The target is a DUF3805 domain-containing protein from Bacillota, possibly just one domain of it. Its binding site combines an exposed β-strand, a neighbouring helix and a charged loop.

Target sequence: MKTYKLPCDWQISIPDNWQGEYDKDDGQCVFYPDNSDLTIRITPFHAERDGVPAPIEVMENAYIRTIPMSAKLRDAHLLNPDGFTVRMYEGTLLEEGKRVYVIYIGYYSAGELLSINVYGTNKTECEQALNIIKTVKMRCFENEKGDRGETI

Starting minibinder, 94 residues: EEIEVEVEEEDDDDDDEKGKIRAHVYRDKERNIIRLKIKTPSLTLITEYPWDEDSIRNILENFAKRIAPPLAFILDDVRRIAKKLAKKLKEEES

In silico complex, binder last:
Amino acid sequence: MKTYKLPCDWQISIPDNWQGEYDKDDGQCVFYPDNSDLTIRITPFHAERDGVPAPIEVMENAYIRTIPMSAKLRDAHLLNPDGFTVRMYEGTLLEEGKRVYVIYIGYYSAGELLSINVYGTNKTECEQALNIIKTVKMRCFENEKGDRGETI
Amino acid sequence: EEIEVEVEEEDDDDDDEKGKIRAHVYRDKERNIIRLKIKTPSLTLITEYPWDEDSIRNILENFAKRIAPPLAFILDDVRRIAKKLAKKLKEEES
């Protein structure tokens, strides 16, 4: 496992044989294995109102409004909330004639939203990717300067 | 290197919010990131990007065209301003 530093003070641990890159056109961190179409896309956001973190309802609405109406809410108890509210939806897309499974995951609190999408044509691989997603956390300020995590 | 763009909205009778809107994009070398800050009268959106060798203008354009629209529902004034910023940046290049 290799730990990546994400924007807005997030981090995730990724298997060593996976690739990580930043998609500047979509503003997302992207992680994927070499031998599969499985893909994890991650987008963090921060918002303030009057100099303080925006109310959690603002971040929740931002997350929910990006979820397709056809997607179904599912239990997220396997993920580590780390002080955040965690919501998870699942659904499918049709992409170039292929059915693609999607798991939509949101971590949010006042002023913070981390949006994560897991895509793949193999549902079992998408489910197994949740073991990677549960390593997500926001970095602690008590850590020593110069953490040895990879920067994407 | 940094870009700051300011747009002022005109008051439409029923809108009780009027003010300046500012987009500020800059590189933070110590953190090896690019920071985008969009201030509106109701909300300030702050996001960070990994250090990118492209121009800061291109980052602002990508935000306005590709990144901001998914947040449109709760950040309507940001979406509107992102559209104005994209339009203004295109006009300056033609």
């Amino acid at each position: 496992m290799k730990t990546y530093k994400l924007p807005c003070d997030w981090q995730i641990s990724i298997p060593d044989n996976w690739q990580g890159e930043y998609d500047k056109d979509d503003g997302q961190c992207v992680f994927y294995p070499d031998n599969s179409d499985l893909t994890i896309r991650i987008t963090p956001f921060h918002a303030e109102r009057d100099g303080v973190p925006a109310p959690i309802e603002v971040m929740e609405n931002a997350y929910i409004r990006t979820i397709p109406m056809s997607a179904k809410l599912r239990d997220a108890h396997l993920l580590n909330p780390d002080g955040f509210t965690v919501r998870m939806y699942e659904g499918t897309l049709l992409e170039e004639g292929k059915r693609v499974y999607v798991i939509y995951i949101g971590y949010y609190s006042a002023g913070e939203l981390l949006s994560i999408n897991v895509y793949g044509t193999n549902k079992t691989e998408c489910e197994q990717a949740l073991n990677i997603i549960k390593t997500v956390k926001m970095r602690c300020f008590e850590n020593e300067k110069g953490d040895r995590g990879e920067t994407i | 290197e940094e870009i700051e763009v300011e747009v002022e909205e005109e008051d439409d009778d029923d809108d009780d919010e009027k003010g300046k809107i500012r987009a500020h994009v800059y590189r933070d070398k110590e953190r090896n990131i690019i920071r985008l800050k969009i201030k509106t009268p109701s909300l300030t959106l702050i996001t960070e990007y990994p250090w990118d060798e492209d121009s800061i203008r291109n980052i602002l354009e990508n935000f306005a065209k590709r990144i901001a629209p998914p947040l449109a529902f709760i950040l309507d004034d940001v979406r509107r301003i992102a559209k104005k910023l994209a339009k203004k940046l295109k006009e300056e290049e033609s």

The binder's fourth strand pairs with the target's strand through backbone hydrogen bonds, from Thr44 to target Glu48 and from Ile46 to target His46. All structures and binding effects here are computed, not measured. Each candidate makes three substitutions in the parent sequence, the best binder so far, so individual effects can only be inferred.

## Candidate 1

What do S42E, P70S and L71F do? In the binder's loops, Ser42 grazes target Arg49, Pro70 grazes target Thr66, and Leu71 has no lasting contact.

Prediction: The modelled interaction is essentially unchanged, and the parent sequence stays. Phe71 lies against target Phe45, Val58, Met59 and Ala62, Ser70 meets target Ala62, and Glu42 remains peripheral. Losing proline's rigidity may offset the added hydrophobic contact.

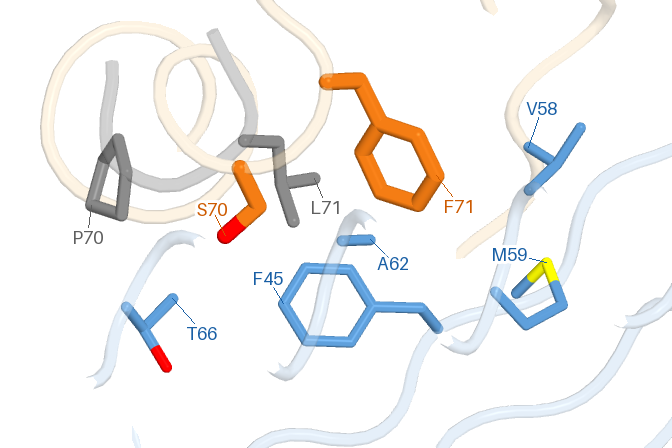
L71F and P70S near target Phe45, Val58, Met59 and Ala62, with old side chains gray, new ones orange and target residues blue. The close-ups each come from a single predicted structure, whose polar contacts are dashed; the text follows the consensus of the predictions, so the two can differ.

## Candidate 2

Binder Tyr49 rests on target Tyr22, while in the first helix Arg66 forms a salt bridge with target Asp26 and Ile67 brushes target Phe45. How do Y49F, R66K and I67F fare?

Prediction: The modelled interaction gets weaker, and no reliable binding position emerges. Lysine keeps the charge but may not reproduce arginine's reach and hydrogen bonding, and Phe67 may crowd the interface.

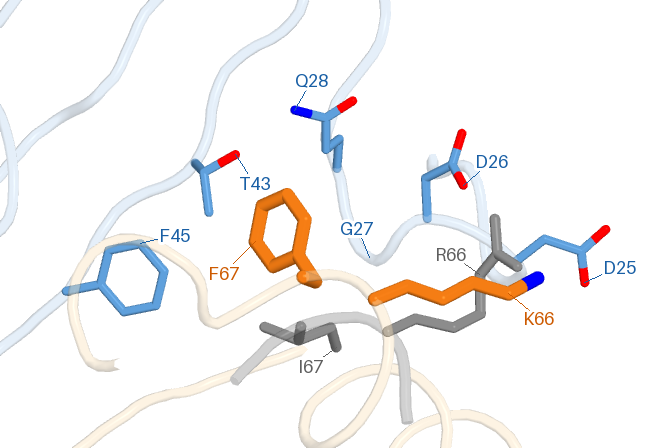
R66K and I67F near target Asp25, Asp26 and Phe45.

## Candidate 3

What follows from R31A, D54E and N62D? Binder Arg31 has no stable target contact, Asp54 makes a salt bridge with target Lys24, and Asn62 skims target Lys24 and Asp25.

Prediction: The predicted effect is negative, with the binder's placement uncertain. One plausible cause is repulsion between the new Asp62 and the target's acidic Asp25 and Asp26.

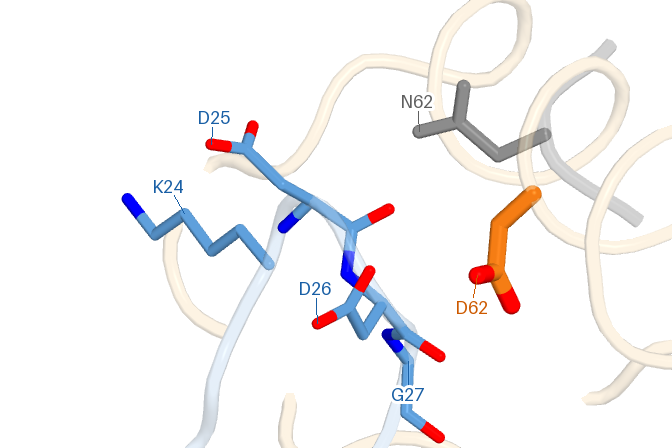
N62D beside target Lys24, Asp25 and Asp26.

## Candidate 4

On the pairing strand, binder Leu43 sits against target Ala47 and Leu45 lightly touches target His46 and Ala47, while the binder's Leu71 remains unengaged. What happens with L43N, L45E and L71F?

Prediction: A weaker modelled interaction results, without a dependable arrangement of the complex. Since candidate 1 tolerates Phe71, suspicion falls on the two polar replacements, which remove hydrophobic surface from the strand.

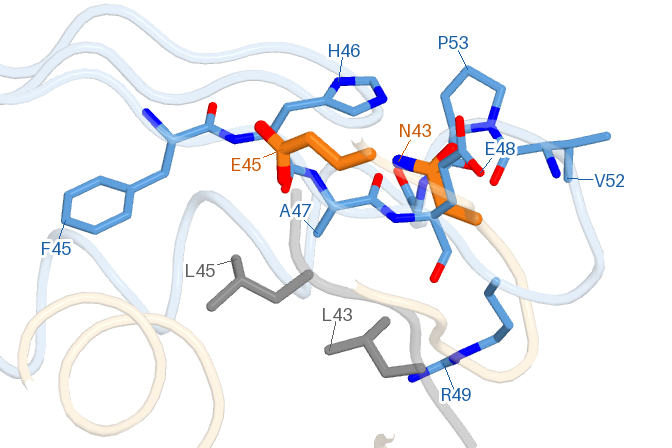
L43N and L45E, laid onto the parent's pose, near target His46, Ala47 and Arg49.

## Candidate 5

How does the binder respond to E48L, D54W and I74Y? Its Glu48 hydrogen-bonds to the backbone of target Cys8, Asp54 pairs with target Lys24, and Ile74, in a loop, has no regular partner.

Prediction: The modelled interaction weakens. The new contacts cannot be assigned reliably, but leucine's side chain cannot make the hydrogen bond, nor tryptophan the salt bridge, which may explain the loss.

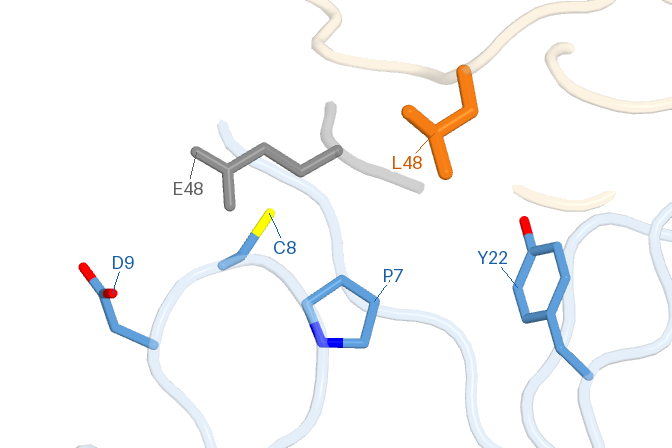
E48L, laid onto the parent's pose, near target Pro7, Cys8 and Asp9.

## Candidate 6

Binder Thr47, on the pairing strand, just reaches target Cys8 and Pro44, and neither Arg57 in the first helix nor Leu71 holds a target contact. What do T47F, R57E and L71F bring?

Prediction: The modelled interaction gets stronger, and this becomes the parent sequence. Both new phenylalanines meet target Phe45, and Phe71 also meets target Ala62. Binder Pro70 now engages target Arg65 and Thr66, Glu57 stays unengaged, and Asp54 loses its salt bridge. Burying target Phe45 with two rings probably helps, since Phe71 without Phe47 brings no net gain in candidates 1 and 4.

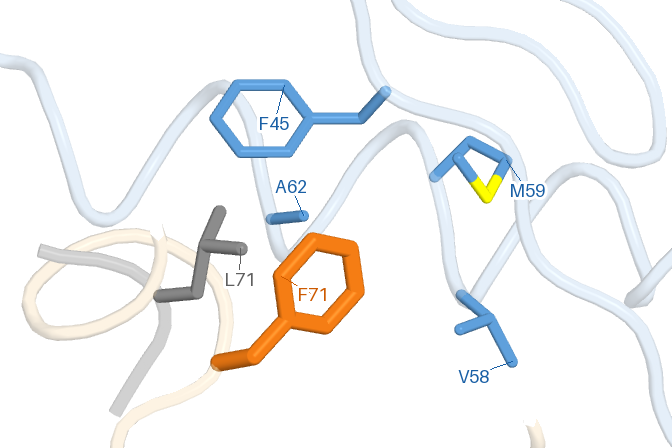
L71F with target Phe45, Val58, Met59 and Ala62.

## Candidate 7

What is the effect of L43Y, I46T and P69N? Binder Leu43 now contacts target Ala47, Arg49 and Val58, Ile46 lies across target His46 and Glu48, and loop residue Pro69 grazes target Arg65 and Thr66.

Prediction: The predicted effect is strongly negative, and the binder has no well-defined position. Threonine can still make backbone hydrogen bonds, but may shield them less well than isoleucine. Tyrosine may also fit poorly in leucine's place.

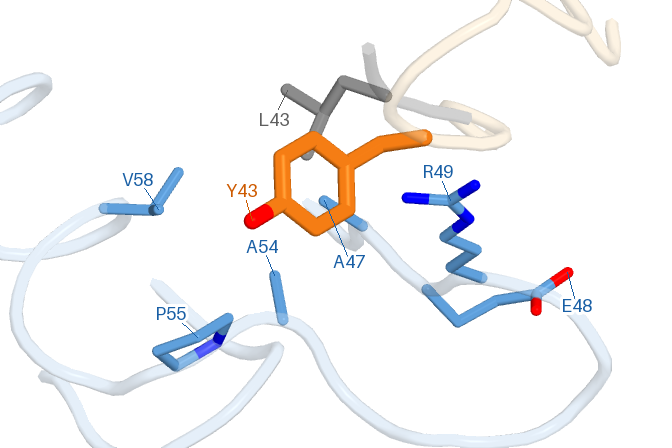
L43Y near target Ala47, Arg49 and Val58.

## Candidate 8

Binder Ser42 makes a backbone hydrogen bond to target Arg49, Leu43 nestles by target Ala47, Arg49 and Val58, and Pro50 rests on target Tyr22. How do S42D, L43Y and P50V compare?

Prediction: The modelled interaction gets weaker. Asp42 loses the hydrogen bond, and Tyr43 trades target Ala47 for Ala54 and Pro55, while Val50 keeps target Tyr22. Binder Arg66 regains its salt bridge, but Thr44 loses packing against target Glu48 and Pro70 its hydrogen bond to target Arg65. The larger ring may be shifting the binder.

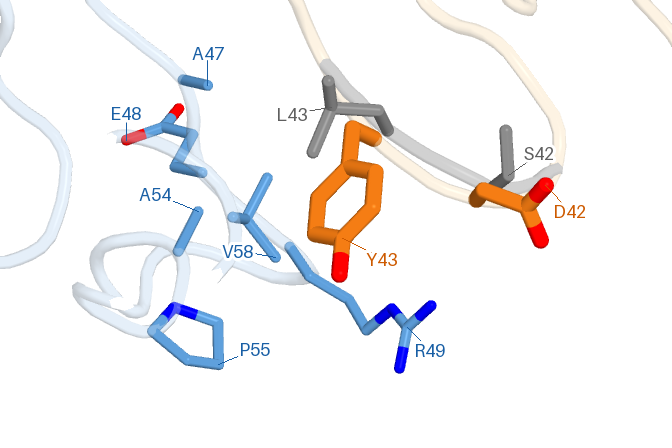
L43Y and S42D near target Ala47, Arg49, Ala54 and Pro55.

## Candidate 9

What comes of L43H, S55D and P69T? Binder Leu43 touches target Ala47, Arg49 and Val58, Ser55 in the first helix has no lasting contact, and Pro69 skims the target helix.

Prediction: A much weaker modelled interaction follows, with no trustworthy placement. Histidine, like asparagine and tyrosine before it, brings polar atoms to a spot that seems to prefer an aliphatic side chain.

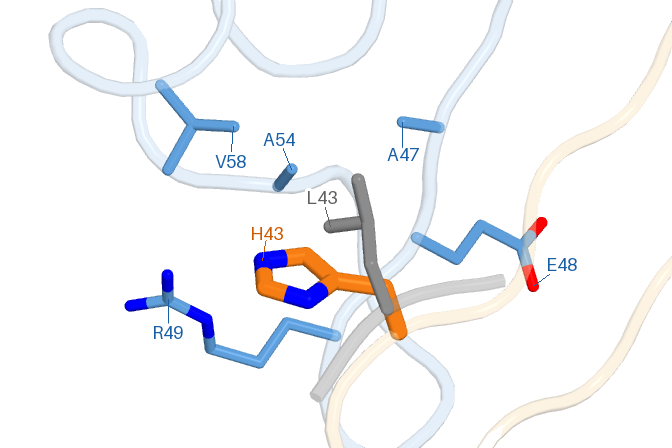
L43H beside target Ala47, Arg49 and Val58.

## Candidate 10

Binder His24, on the second strand, has no steady partner, and Ser42 bonds through its backbone to target Arg49. Binder Pro70 contacts target Phe45, Ala62 and Thr66, with a backbone hydrogen bond to target Arg65. What do H24Q, S42E and P70L do?

Prediction: The predicted effect is negative. Gln24 stays unengaged and Glu42 keeps its bond. Leu70 retains the packing but not the hydrogen bond, and binder Leu43 leaves target Ala47. Proline may hold the loop in a more suitable shape.

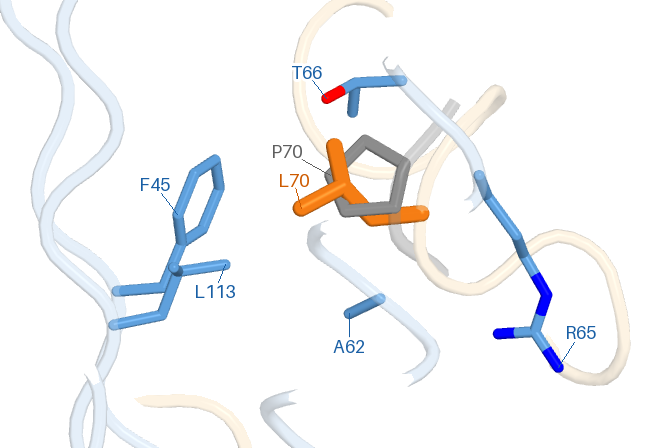
P70L among target Phe45, Ala62, Arg65 and Thr66.

## Candidate 11

How do E48K, N62H and P69K fare? Binder Glu48 hydrogen-bonds to the backbone of target Cys8, Asn62 brushes target Lys24 and Asp25, and Pro69 brushes target Arg65 and Thr66.

Prediction: The predicted effect is positive, and all three substitutions enter the parent sequence. His62 lies against target Lys24 and Asp25, hydrogen-bonding to the former's backbone, and Lys69 meets target Thr66. Lys48 only grazes target Pro7, Cys8 and Asp9, while binder Arg66 gains packing on target Thr43 and Phe45. Closer loop contact, and perhaps a better charge match near target Asp9, may outweigh the lost bond.

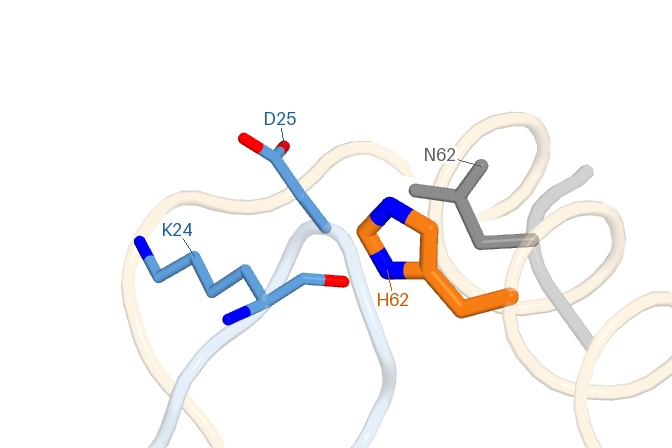
N62H beside target Lys24 and Asp25.

## Candidate 12

Binder Ile46 pairs with target His46 and touches target Glu48, loop residue Glu53 is unengaged, and Pro70 sits against target Phe45 and the target helix. What follows from I46Q, E53N and P70M?

Prediction: The modelled interaction gets far weaker, leaving the complex poorly defined. Replacing a β-branched strand residue and a rigid proline with flexible side chains may loosen two anchors at once.

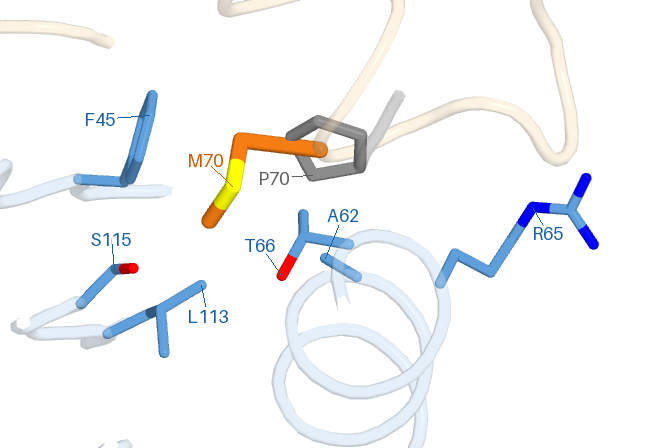
P70M near target Phe45, Ala62, Arg65 and Thr66.

## Candidate 13

What happens with L43Y, P50V and R66H? Binder Leu43 contacts target Ala47 and Val58, and Pro50 contacts target Tyr22 and Ile152. Binder Arg66 hydrogen-bonds to the backbone of target Gly27 and lies along target Thr43 and Phe45.

Prediction: The predicted effect is sharply negative, and the new contacts are uncertain. The first two substitutions also appear in the weaker candidate 8. The shorter histidine may add to the damage, although the parents differ.

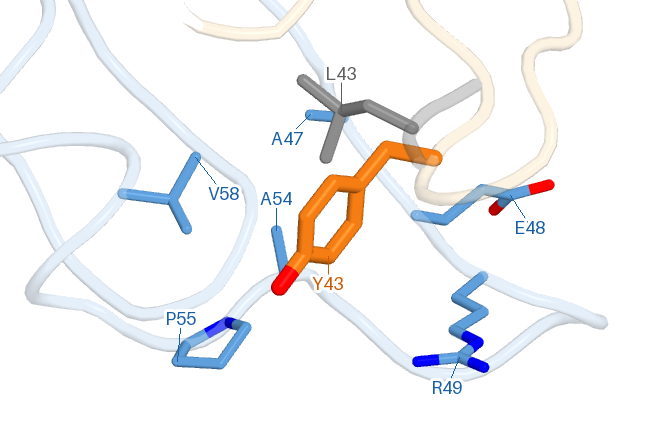
L43Y with target Ala47, Ala54, Pro55 and Val58.

## Candidate 14

Binder Leu45 touches target Ala47, Lys69 touches target Thr66, and Phe71 lies against target Phe45 and Ala62. What do L45Y, K69H and F71Y bring?

Prediction: The modelled interaction becomes much weaker, with no clear binding position. Tyr71 may push a hydroxyl into a hydrophobic patch, and Tyr45 may be too bulky beside the paired strands.

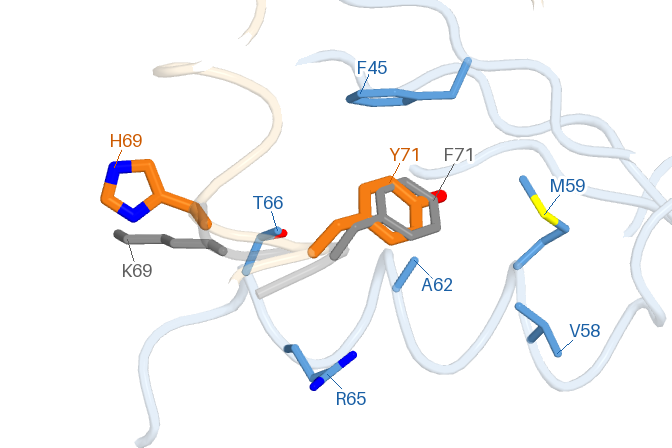
F71Y and K69H near target Phe45, Ala62 and Thr66.

## Candidate 15

What is the effect of F47Y, Y49R and P50K? Binder Phe47 rests on target Phe45, Tyr49 on target Tyr22, and Pro50 on target Tyr22 and Ile152.

Prediction: A large negative effect is predicted. Tyr47 leaves target Phe45 for Pro7 and a hydrogen bond to target Tyr22. Arg49 contacts target Pro7 and Tyr22 but approaches the like-charged target Lys24, and Lys50 rests on target Thr151 and Ile152. Lost aromatic packing and charge repulsion probably outweigh the new bond.

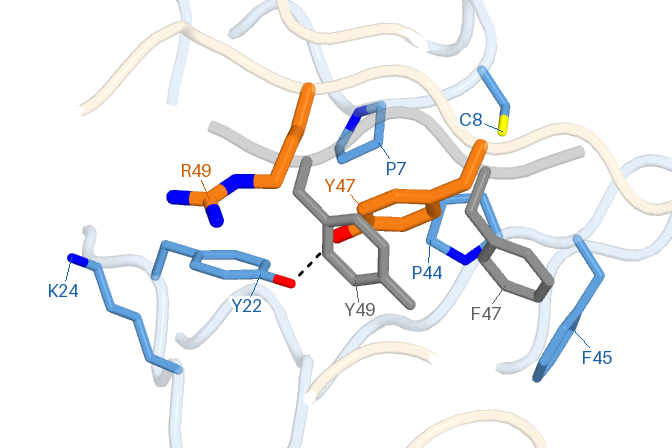
F47Y and Y49R near target Pro7, Tyr22, Lys24 and Phe45.

## Candidate 16

Binder Tyr49 lies against target Tyr22, while Asn58 and Ala82, in the first and second helices, have no lasting target contact. How do Y49F, N58R and A82M fare?

Prediction: The modelled interaction gets stronger, and the substitutions are kept. Phe49 retains target Tyr22, Met82 stays unengaged, and Arg58 lies along target Lys24 and forms a salt bridge with target Asp25. Binder Phe47 gains target Gly27 and Thr43, though His62 releases target Lys24 and Leu45 releases target Ala47. The salt bridge is a likely contributor.

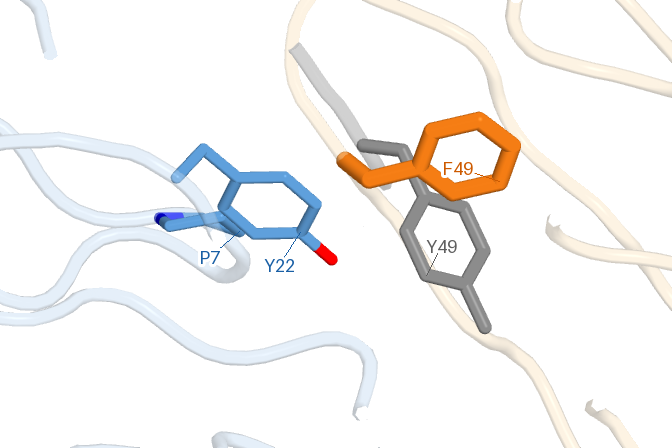
Y49F beside target Pro7 and Tyr22.

## What the predictions favor

Candidate 16 is the overall best, with a far stronger modelled interaction than the starting design and a confidently predicted interface. It carries T47F, E48K, Y49F, R57E, N58R, N62H, P69K, L71F and A82M.

Final sequence: EEIEVEVEEEDDDDDDEKGKIRAHVYRDKERNIIRLKIKTPSLTLIFKFPWDEDSIERILEHFAKRIAKPFAFILDDVRRIMKKLAKKLKEEES

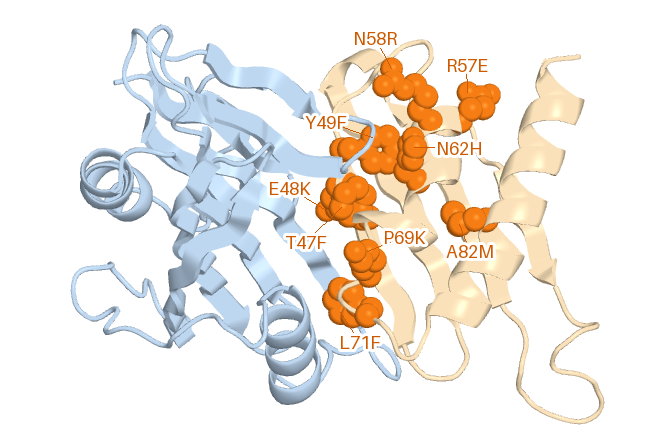
The whole final complex, with the target pale blue, the binder pale orange and side chains that differ from the start as orange spheres.

The predictions favor a binder strand paired with target His46 and Glu48, supported by aliphatic Leu43 and Ile46. Around target Phe45 and the adjacent helix, they favor binder Phe47, Phe71 and a rigid Pro70. Target Tyr22 suits an aromatic residue at binder position 49 followed by Pro50. The target's charged loop suits complementary partners: binder Asp52 for target Lys24, Arg58 and His62 for target Asp25, and Arg66 for target Asp26.

Although no substitution is tested alone, the predictions argue against polar or bulky replacements at binder positions 43, 45 and 46, and against hydroxyls on the rings at 47 and 71. They also disfavor a positive charge at binder position 49, beside target Lys24, and giving up the binder's Pro50, Arg66 or Pro70.